Engineer: What surface does this nanobody cover on its target, the plasmid stabilization system protein from Methylocystis?

Analyst: Mostly a helical face, with a bit of strand beside it, where hydrophobic side chains lie among charged and polar ones. Every structure here is computed, and every verdict on binding is a prediction rather than a measurement.

Engineer: Here is the target: MNAFIQRSARDDIIQHYLYFLEVESPDLADRFLVAMNQAVDKIAGAPLAGSPRHFANPALAGLRMWRIEGFDQIRVYYVVRNDVFTIVRILHNRRDLGAIFEDQDLDEPEME

And the starting nanobody: EVQLVESGGGLVQAGGSLRLSCVASGITSSNNVMAWYRQPPGNERDWVATIYKDLLLYADSVKGRFTVSRDNAKNTLYLQMNSLEPEDTATYYCWDAENKIWGQGTLVTVSS

A model of the two together, with the target as the first chain:
């Protein structure tokens, strides 16, 4: 199944990457991206195997969570629509998810 | 076994442009996390740019002047360098974070 990384998730990836780069090293920052890419590949192979998450926001119906191996404090949040899964956010597990997802939008996957 | 070979380095006047290439031998995924680093003479290796899918990250010192791109059909990573400054003088290295492999480097010298 094809992955679509929406804008808010891209911003999350950039923030995590720059954080690891700043506080540790380019090696750790690159390892985070590799681990995240491996999680994305696993989701692509079994999109419905992720853990369901339920929020009041109806745009997020069917939201699922996937853990990033080696970076267990960071979670991938995604939805499956048709033949694409949209990565909605990539968030630290200590974040207030209710507040974040209250107004979370989904982008359209049609991008060049 | 994956190997990386950089090319396109040389001597250029300040304000000029160069395009570096990094050709990967062997098959790599178009989803591999790839990066450019540089080592100025007498200094440590510094991060320049990272590409993951269509996500592009740049060091502040090169943002707006350098563009990283990838041609998956040719297994080639590019670094387009514009508005070159003497401070950009360095050996430029390609990095495959998935396979943990460095290229041999290509020297860029920017003269006043």
């Amino acid at each position: 199944m094809n992955a679509f990384i929406q804008r808010s998730a891209r911003d999350d990836i950039i923030q995590h990457y720059l954080y690891f780069l700043e506080v540790e090293s380019p090696d750790l920052a690159d390892r985070f991206l590799v681990a995240m890419n491996q999680a994305v590949d696993k989701i692509a192979g079994a999109p419905l195997a992720g853990s369901p998450r339920h929020f009041a926001n109806p745009a997020l119906a069917g939201l699922r969570m996937w853990r990033i191996e080696g970076f267990d404090q960071i979670r991938v949040y995604y939805v499956v629509r048709n033949d694409v899964f949209t990565i909605v956010r990539i968030l630290h597990n200590r974040r207030d998810l209710g507040a974040i997802f209250e107004d979370q939008d989904l982008d359209e996957p049609e991008m060049e | 076994e994956v190997q990386l070979v950089e090319s396109g380095g040389g001597l250029v006047q300040a304000g000029g442009s160069l395009r570096l290439s990094c050709v990967a031998s062997g098959i790599t995924s178009s989803n591999n996390v790839m990066a450019w680093y540089r080592q100025p003479p007498g200094n440590e290796r510094d991060w320049v740019a990272t590409i993951y899918k269509d996500l592009l990250l740049y060091a502040d010192s090169v943002k707006g002047r350098f563009t990283v791109s990838r041609d998956n059909a040719k297994n080639t990573l590019y670094l387009q360098m514009n508005s070159l400054e003497p401070e950009d003088t360095a050996t430029y290295y390609c990095w495959d974070a998935e396979n943990k492999i460095w290229g041999q480097g290509t020297l860029v010298t920017v003269s006043s």

With each chain numbered sequentially, not by an antibody scheme, how do they meet?

Analyst: In the binder's CDR2, T50 hydrogen-bonds to target Y17, Y52 lies against L33, M36 and N37, and D54 pairs with R10. Binder L55 and L57 cover the helix from target R10 to Y17. CDR1 reaches target L33, V34 and N37, while framework residues W47 and Y37 meet the region from Y17 to D30.

Engineer: Each step changes binder residues in the parent, the best design so far. What does Y52W/L57I in CDR2 do?

Analyst: It is predicted to improve binding and becomes the parent. W52 keeps the tyrosine's contacts, including a hydrogen bond to target N37, and also reaches I5, I13 and V40. I57 adds target L18 to I14 and Y17. Both plausibly bury more hydrophobic surface, so the credit is shared.

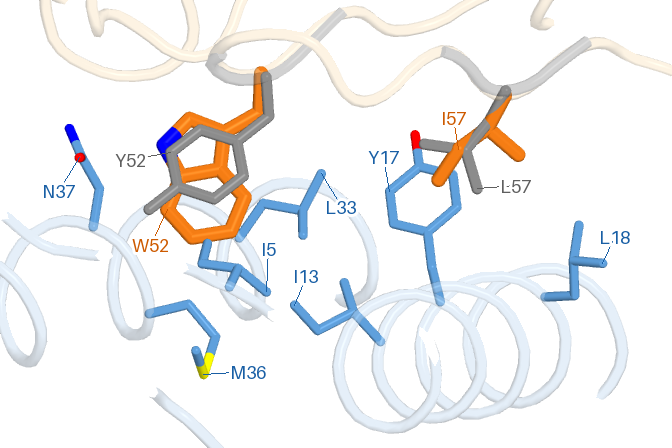
Y52W/L57I, with old side chains gray, new ones orange and target residues, including I5, I13, L18 and N37, blue. The close-ups each come from a single predicted structure, whose polar contacts are dashed; the description keeps to bonds found in a majority of the models.

Engineer: What about D54W/A97W, in CDR2 and CDR3?

Analyst: That ranks far worse, so the parent stays. W54 trades a salt bridge with target R10 for contact with I5, R10 and I13. W97 reaches target D27, D30, R31 and V34, but binder N31 and Y37 lose hydrogen bonds. The added bulk may cost more in polar pairings than it returns.

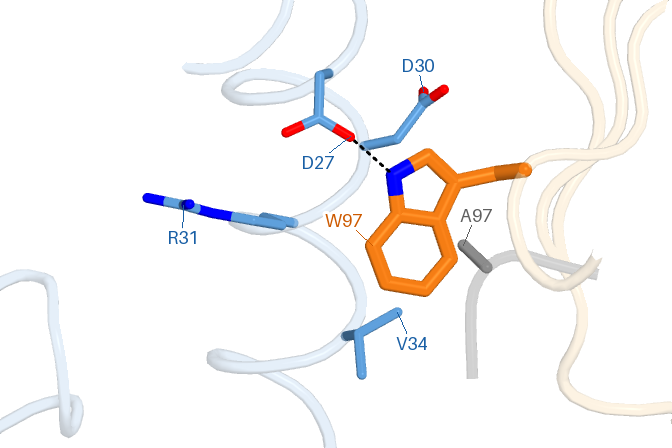
A97W beside target D27, D30, R31 and V34.

Engineer: And W52I/E98N?

Analyst: Computed binding hardly moves, and neither change is kept. I52 gives up target I5, I13 and V40, and both positions lose hydrogen bonds to N37. Binder K53 and N31 form new ones to target N37 and D41, which may compensate.

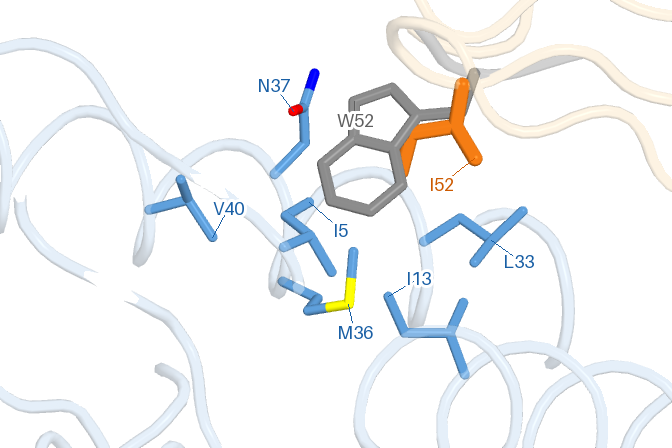
W52I amid target I5, I13, L33, M36, N37 and V40.

Engineer: How does W95E/A97S in CDR3 fare?

Analyst: It is expected to hurt and is dropped. Binder W95 donates a hydrogen bond to target D30, whereas glutamate puts a negative charge beside that aspartate. S97, like alanine, only grazes the target, so repulsion is the likelier cause.

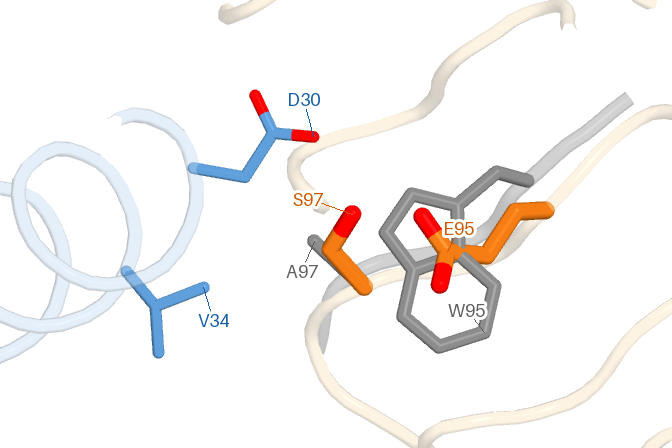
W95E/A97S near target D30 and V34.

Engineer: What happens with T50Y/W52L?

Analyst: Computed binding goes down sharply, and the parent stands. The parent's T50 bonds to target Y17 and its W52 spans the hydrophobic patch. With both replaced, the predicted placement is too uncertain for new contacts to explain anything.

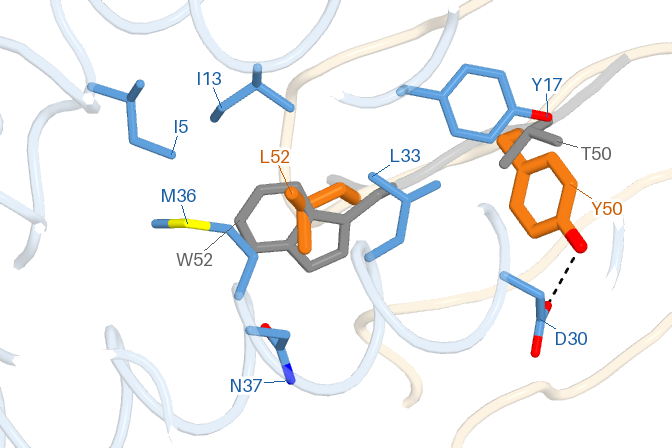
T50Y/W52L with target Y17, L33, M36 and N37.

Engineer: And T50Y/I57L?

Analyst: This ranks far worse too and is discarded. Y50 reaches target D30 and L33 but loses the hydrogen bond to Y17, while binder W47 and Y37 lose theirs to Y17 and D30. L57 exchanges target L18 for L33. Since leucine is the starting residue there, the tyrosine is more suspect.

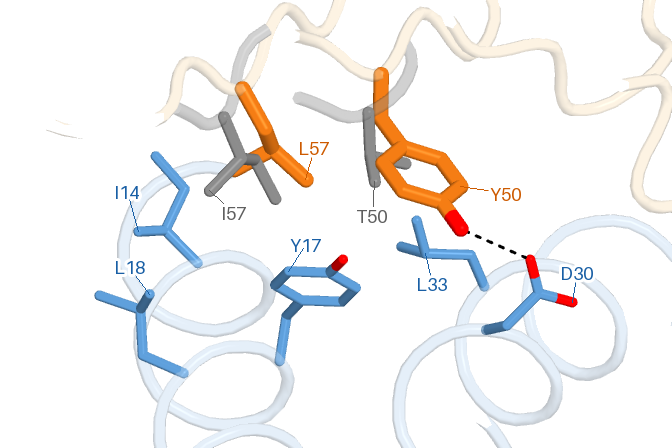
T50Y/I57L beside target I14, Y17, L18, D30 and L33.

Engineer: What does K53R/A97M bring?

Analyst: It is expected to help, and both changes carry forward. Where lysine only brushes the target, R53 hydrogen-bonds to N37, rests against V40 and forms a salt bridge with D41. M97 extends to target Y17 and D30. Longer reach on either side may outweigh binder Y37 losing target P26 and D30.

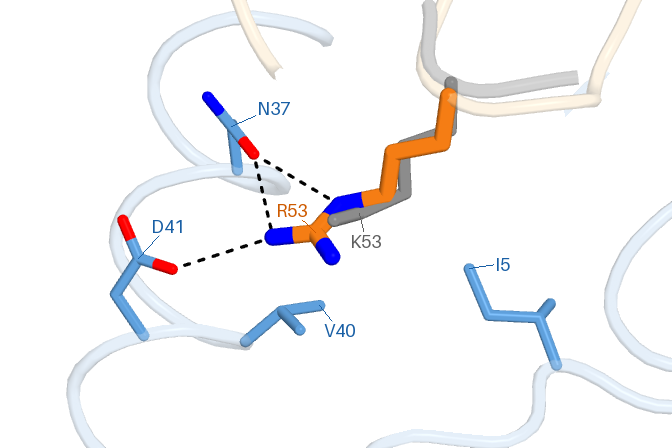
K53R near target I5, N37, V40 and D41.

Engineer: How about V33P/L55V, in CDR1 and CDR2?

Analyst: Computed binding goes up, making this the new parent. P33 touches target V34 as well as L33, while the shorter V55 keeps R10 and I13 but releases I14. Binder M97 gains target L33 and R53 gains I5, though E98 loses its bond to N37. A rigid proline and a compact valine may let the loops settle closer.

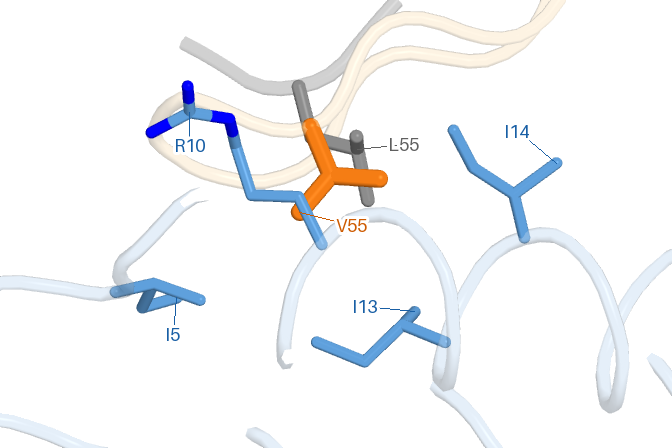
L55V with target I5, R10, I13 and I14.

Engineer: Does N31L/L56E make a difference?

Analyst: Its rank is about the same, so the parent remains. Binder position 31 bonds to target N37 through its backbone, which leucine can also do. Position 56 only skims target I14 with either side chain.

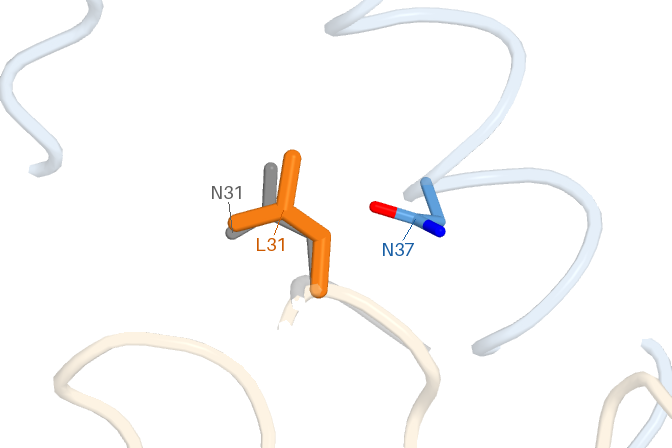
N31L next to target N37.

Engineer: And N31L/I57V?

Analyst: Predicted binding holds level, and the pair is set aside. The backbone bond survives, and the smaller V57 still meets target I14, Y17 and L18. Binder W52 and R53 shed some contacts without evident cost.

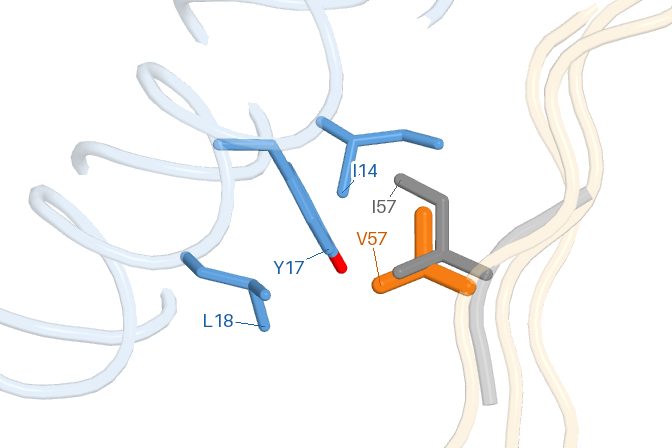
I57V against target I14, Y17 and L18.

Engineer: What comes of N31K/R53L?

Analyst: It is expected neither to help nor to hurt, and the parent stays. L53 retains only target I5, losing N37, V40 and D41. Binder K31 takes over the salt bridge to D41, which might offset that.

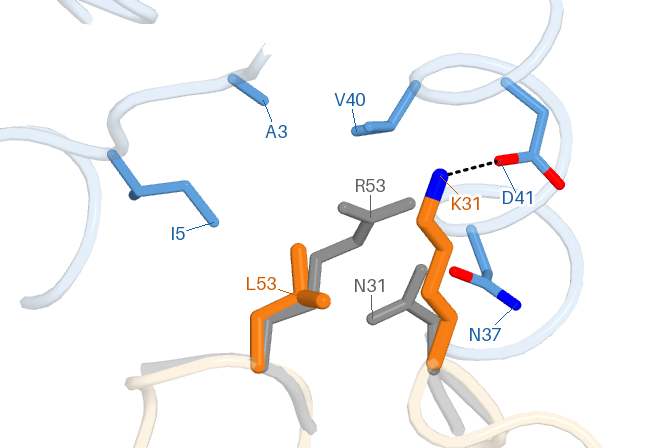
N31K/R53L near target I5, N37, V40 and D41.

Engineer: What about R53L/E98Y?

Analyst: It ranks alongside the parent without replacing it. L53 again keeps just target I5, binder N31 loses its backbone bond, and Y98 leans on target V34. Nothing replaces the salt bridge this time, so it appears dispensable.

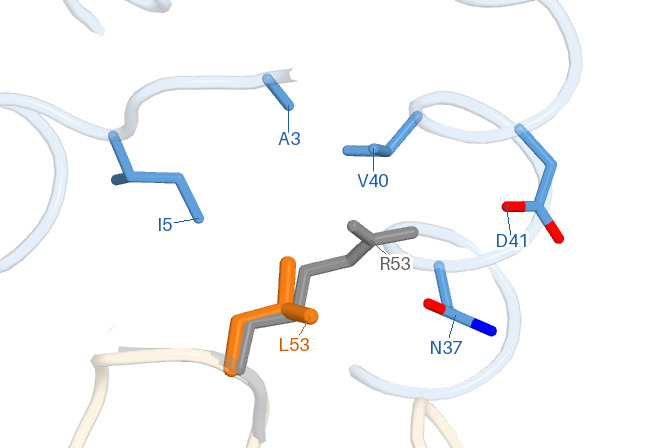
R53L with target A3, I5, N37, V40 and D41.

Engineer: How does T50Y/L56F do?

Analyst: It is predicted to impair binding severely and is dropped. Y50 keeps a hydrogen bond to target Y17, but binder W47 and M97 both lose touch with that residue. F56 hardly meets the target, so crowding around Y17 by the larger ring at 50 is a reasonable inference.

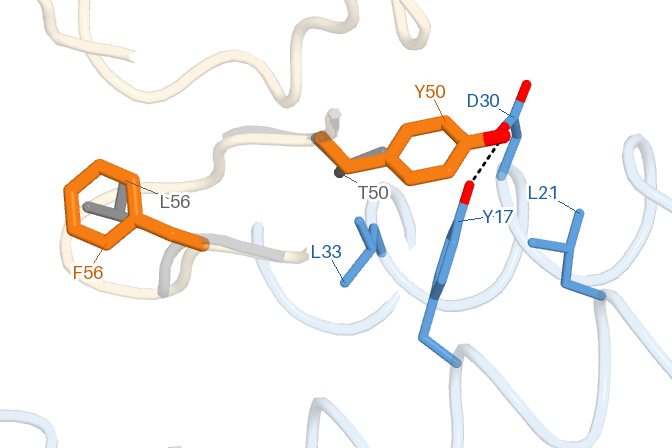
T50Y/L56F beside target Y17, L21, D30 and L33.

Engineer: And T50L/V55Y?

Analyst: Computed binding falls steeply, leaving the parent in place. L50 touches target Y17 and L33 but has no hydroxyl for bonding. Y55 leaves target I13 and bonds to the backbone of I5, while binder I57 loses Y17 and L18. Either larger side chain could be displacing CDR2.

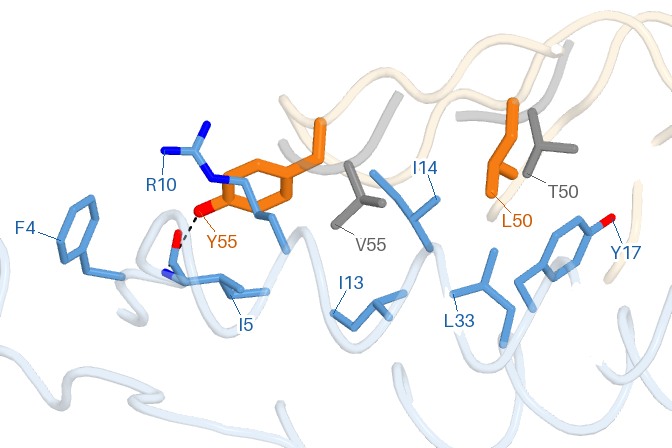
T50L/V55Y with target I5, R10, I13, Y17 and L33.

Engineer: What does R53Y/M97K give?

Analyst: An essentially unchanged rank, so it is not adopted. Y53 swaps the polar links to target N37 and D41 for a position across A3, I5 and V40. K97 keeps target L33, hydrogen-bonds to Y17 and forms a salt bridge with D30. Each site seems to accept more than one chemistry.

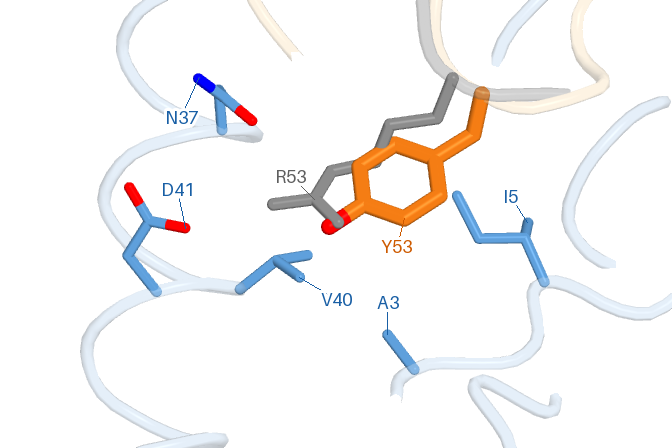
R53Y near target A3, I5, V40 and D41.

Engineer: What about P33E/R53S?

Analyst: This is expected to hurt a great deal and is discarded. E33 abandons hydrophobic target L33 and V34 to bond with N37, and S53 makes no lasting contact. Other replacements for binder R53 are tolerated, which points toward the glutamate, but those all keep target I5, so serine may share the blame.

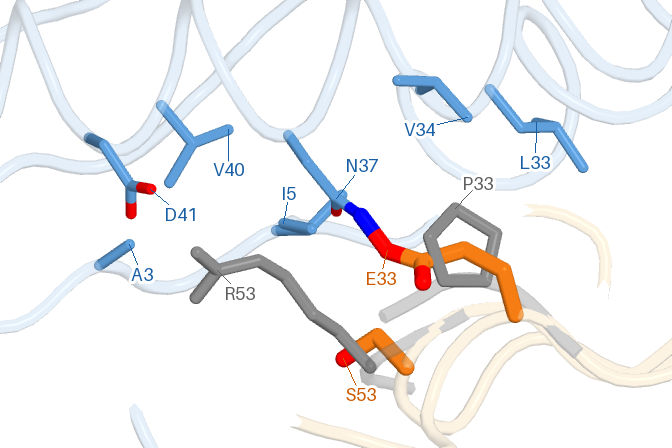
P33E/R53S with target L33, V34, N37 and D41.

Engineer: And T50V/V55D?

Analyst: The pair ranks far worse, and the parent stands. Valine is close to threonine in size but cannot hydrogen-bond to target Y17, which binder W47 also loses. D55 gains a salt bridge with target R10 and gives up I13. The missing hydroxyl or a charge beside hydrophobic surface could be responsible.

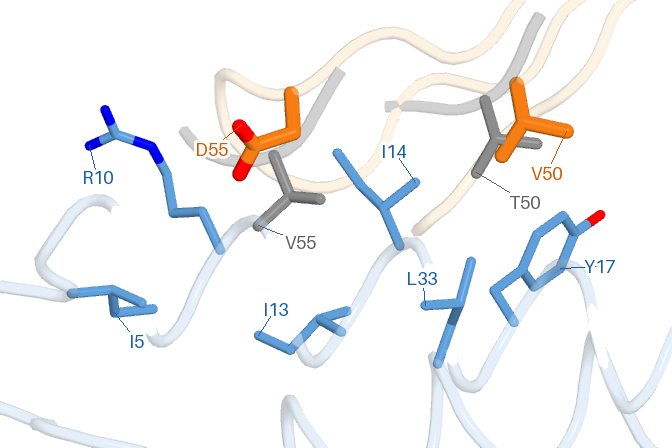
T50V/V55D beside target R10, I13 and Y17.

Engineer: How does T28I/E98Y fare?

Analyst: Computed binding stays roughly where it is, and neither change is kept. Binder position 28, in CDR1, has no persistent target contact either way. Y98 gains a hold on target V34 while binder N31 loses its bond to N37, perhaps an even trade.

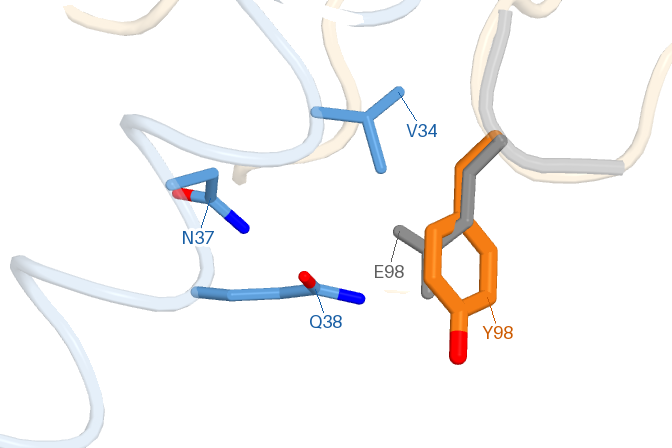
E98Y near target V34, N37 and Q38.

Engineer: Which design comes out best overall?

Analyst: The one carrying V33P/Y52W/K53R/L55V/L57I/A97M. It ranks far better than the start, with a confidently predicted interface.

Its sequence is: EVQLVESGGGLVQAGGSLRLSCVASGITSSNNPMAWYRQPPGNERDWVATIWRDVLIYADSVKGRFTVSRDNAKNTLYLQMNSLEPEDTATYYCWDMENKIWGQGTLVTVSS

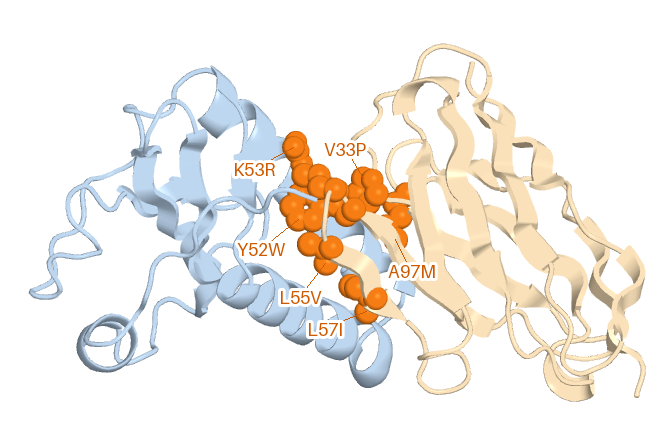
The final complex, with the target pale blue, the binder pale orange and side chains that differ from the start as orange spheres.

Engineer: So what does this target want from a binder?

Analyst: The predictions favor hydrophobic coverage led by CDR2, with a few well-placed hydrogen bonds. Binder W52 spans target I5, I13, L33, M36 and V40 and bonds to N37, although a variant with isoleucine there ranks similarly. Compact nonpolar residues suit binder 33, 55 and 57: proline by target L33 and V34, valine by R10 and I13, and isoleucine or valine by I14, Y17 and L18.

Around target Y17, they favor a small hydroxyl-bearing threonine at binder 50, with W47 alongside. Every variant replacing that threonine ranks far worse, though each carries a second change. Near target D30, they favor the hydrogen-bond donor W95 and a long, flexible methionine or lysine at 97. Binder 53 accepts arginine, leucine or tyrosine reaching target I5, while 28, 31, 56 and 98 look permissive.

They argue against added bulk at binder 50 or 55 and paired tryptophans at 54 and 97. They also argue against acidic side chains facing target D30 or replacing the nonpolar residues at binder 33 and 55.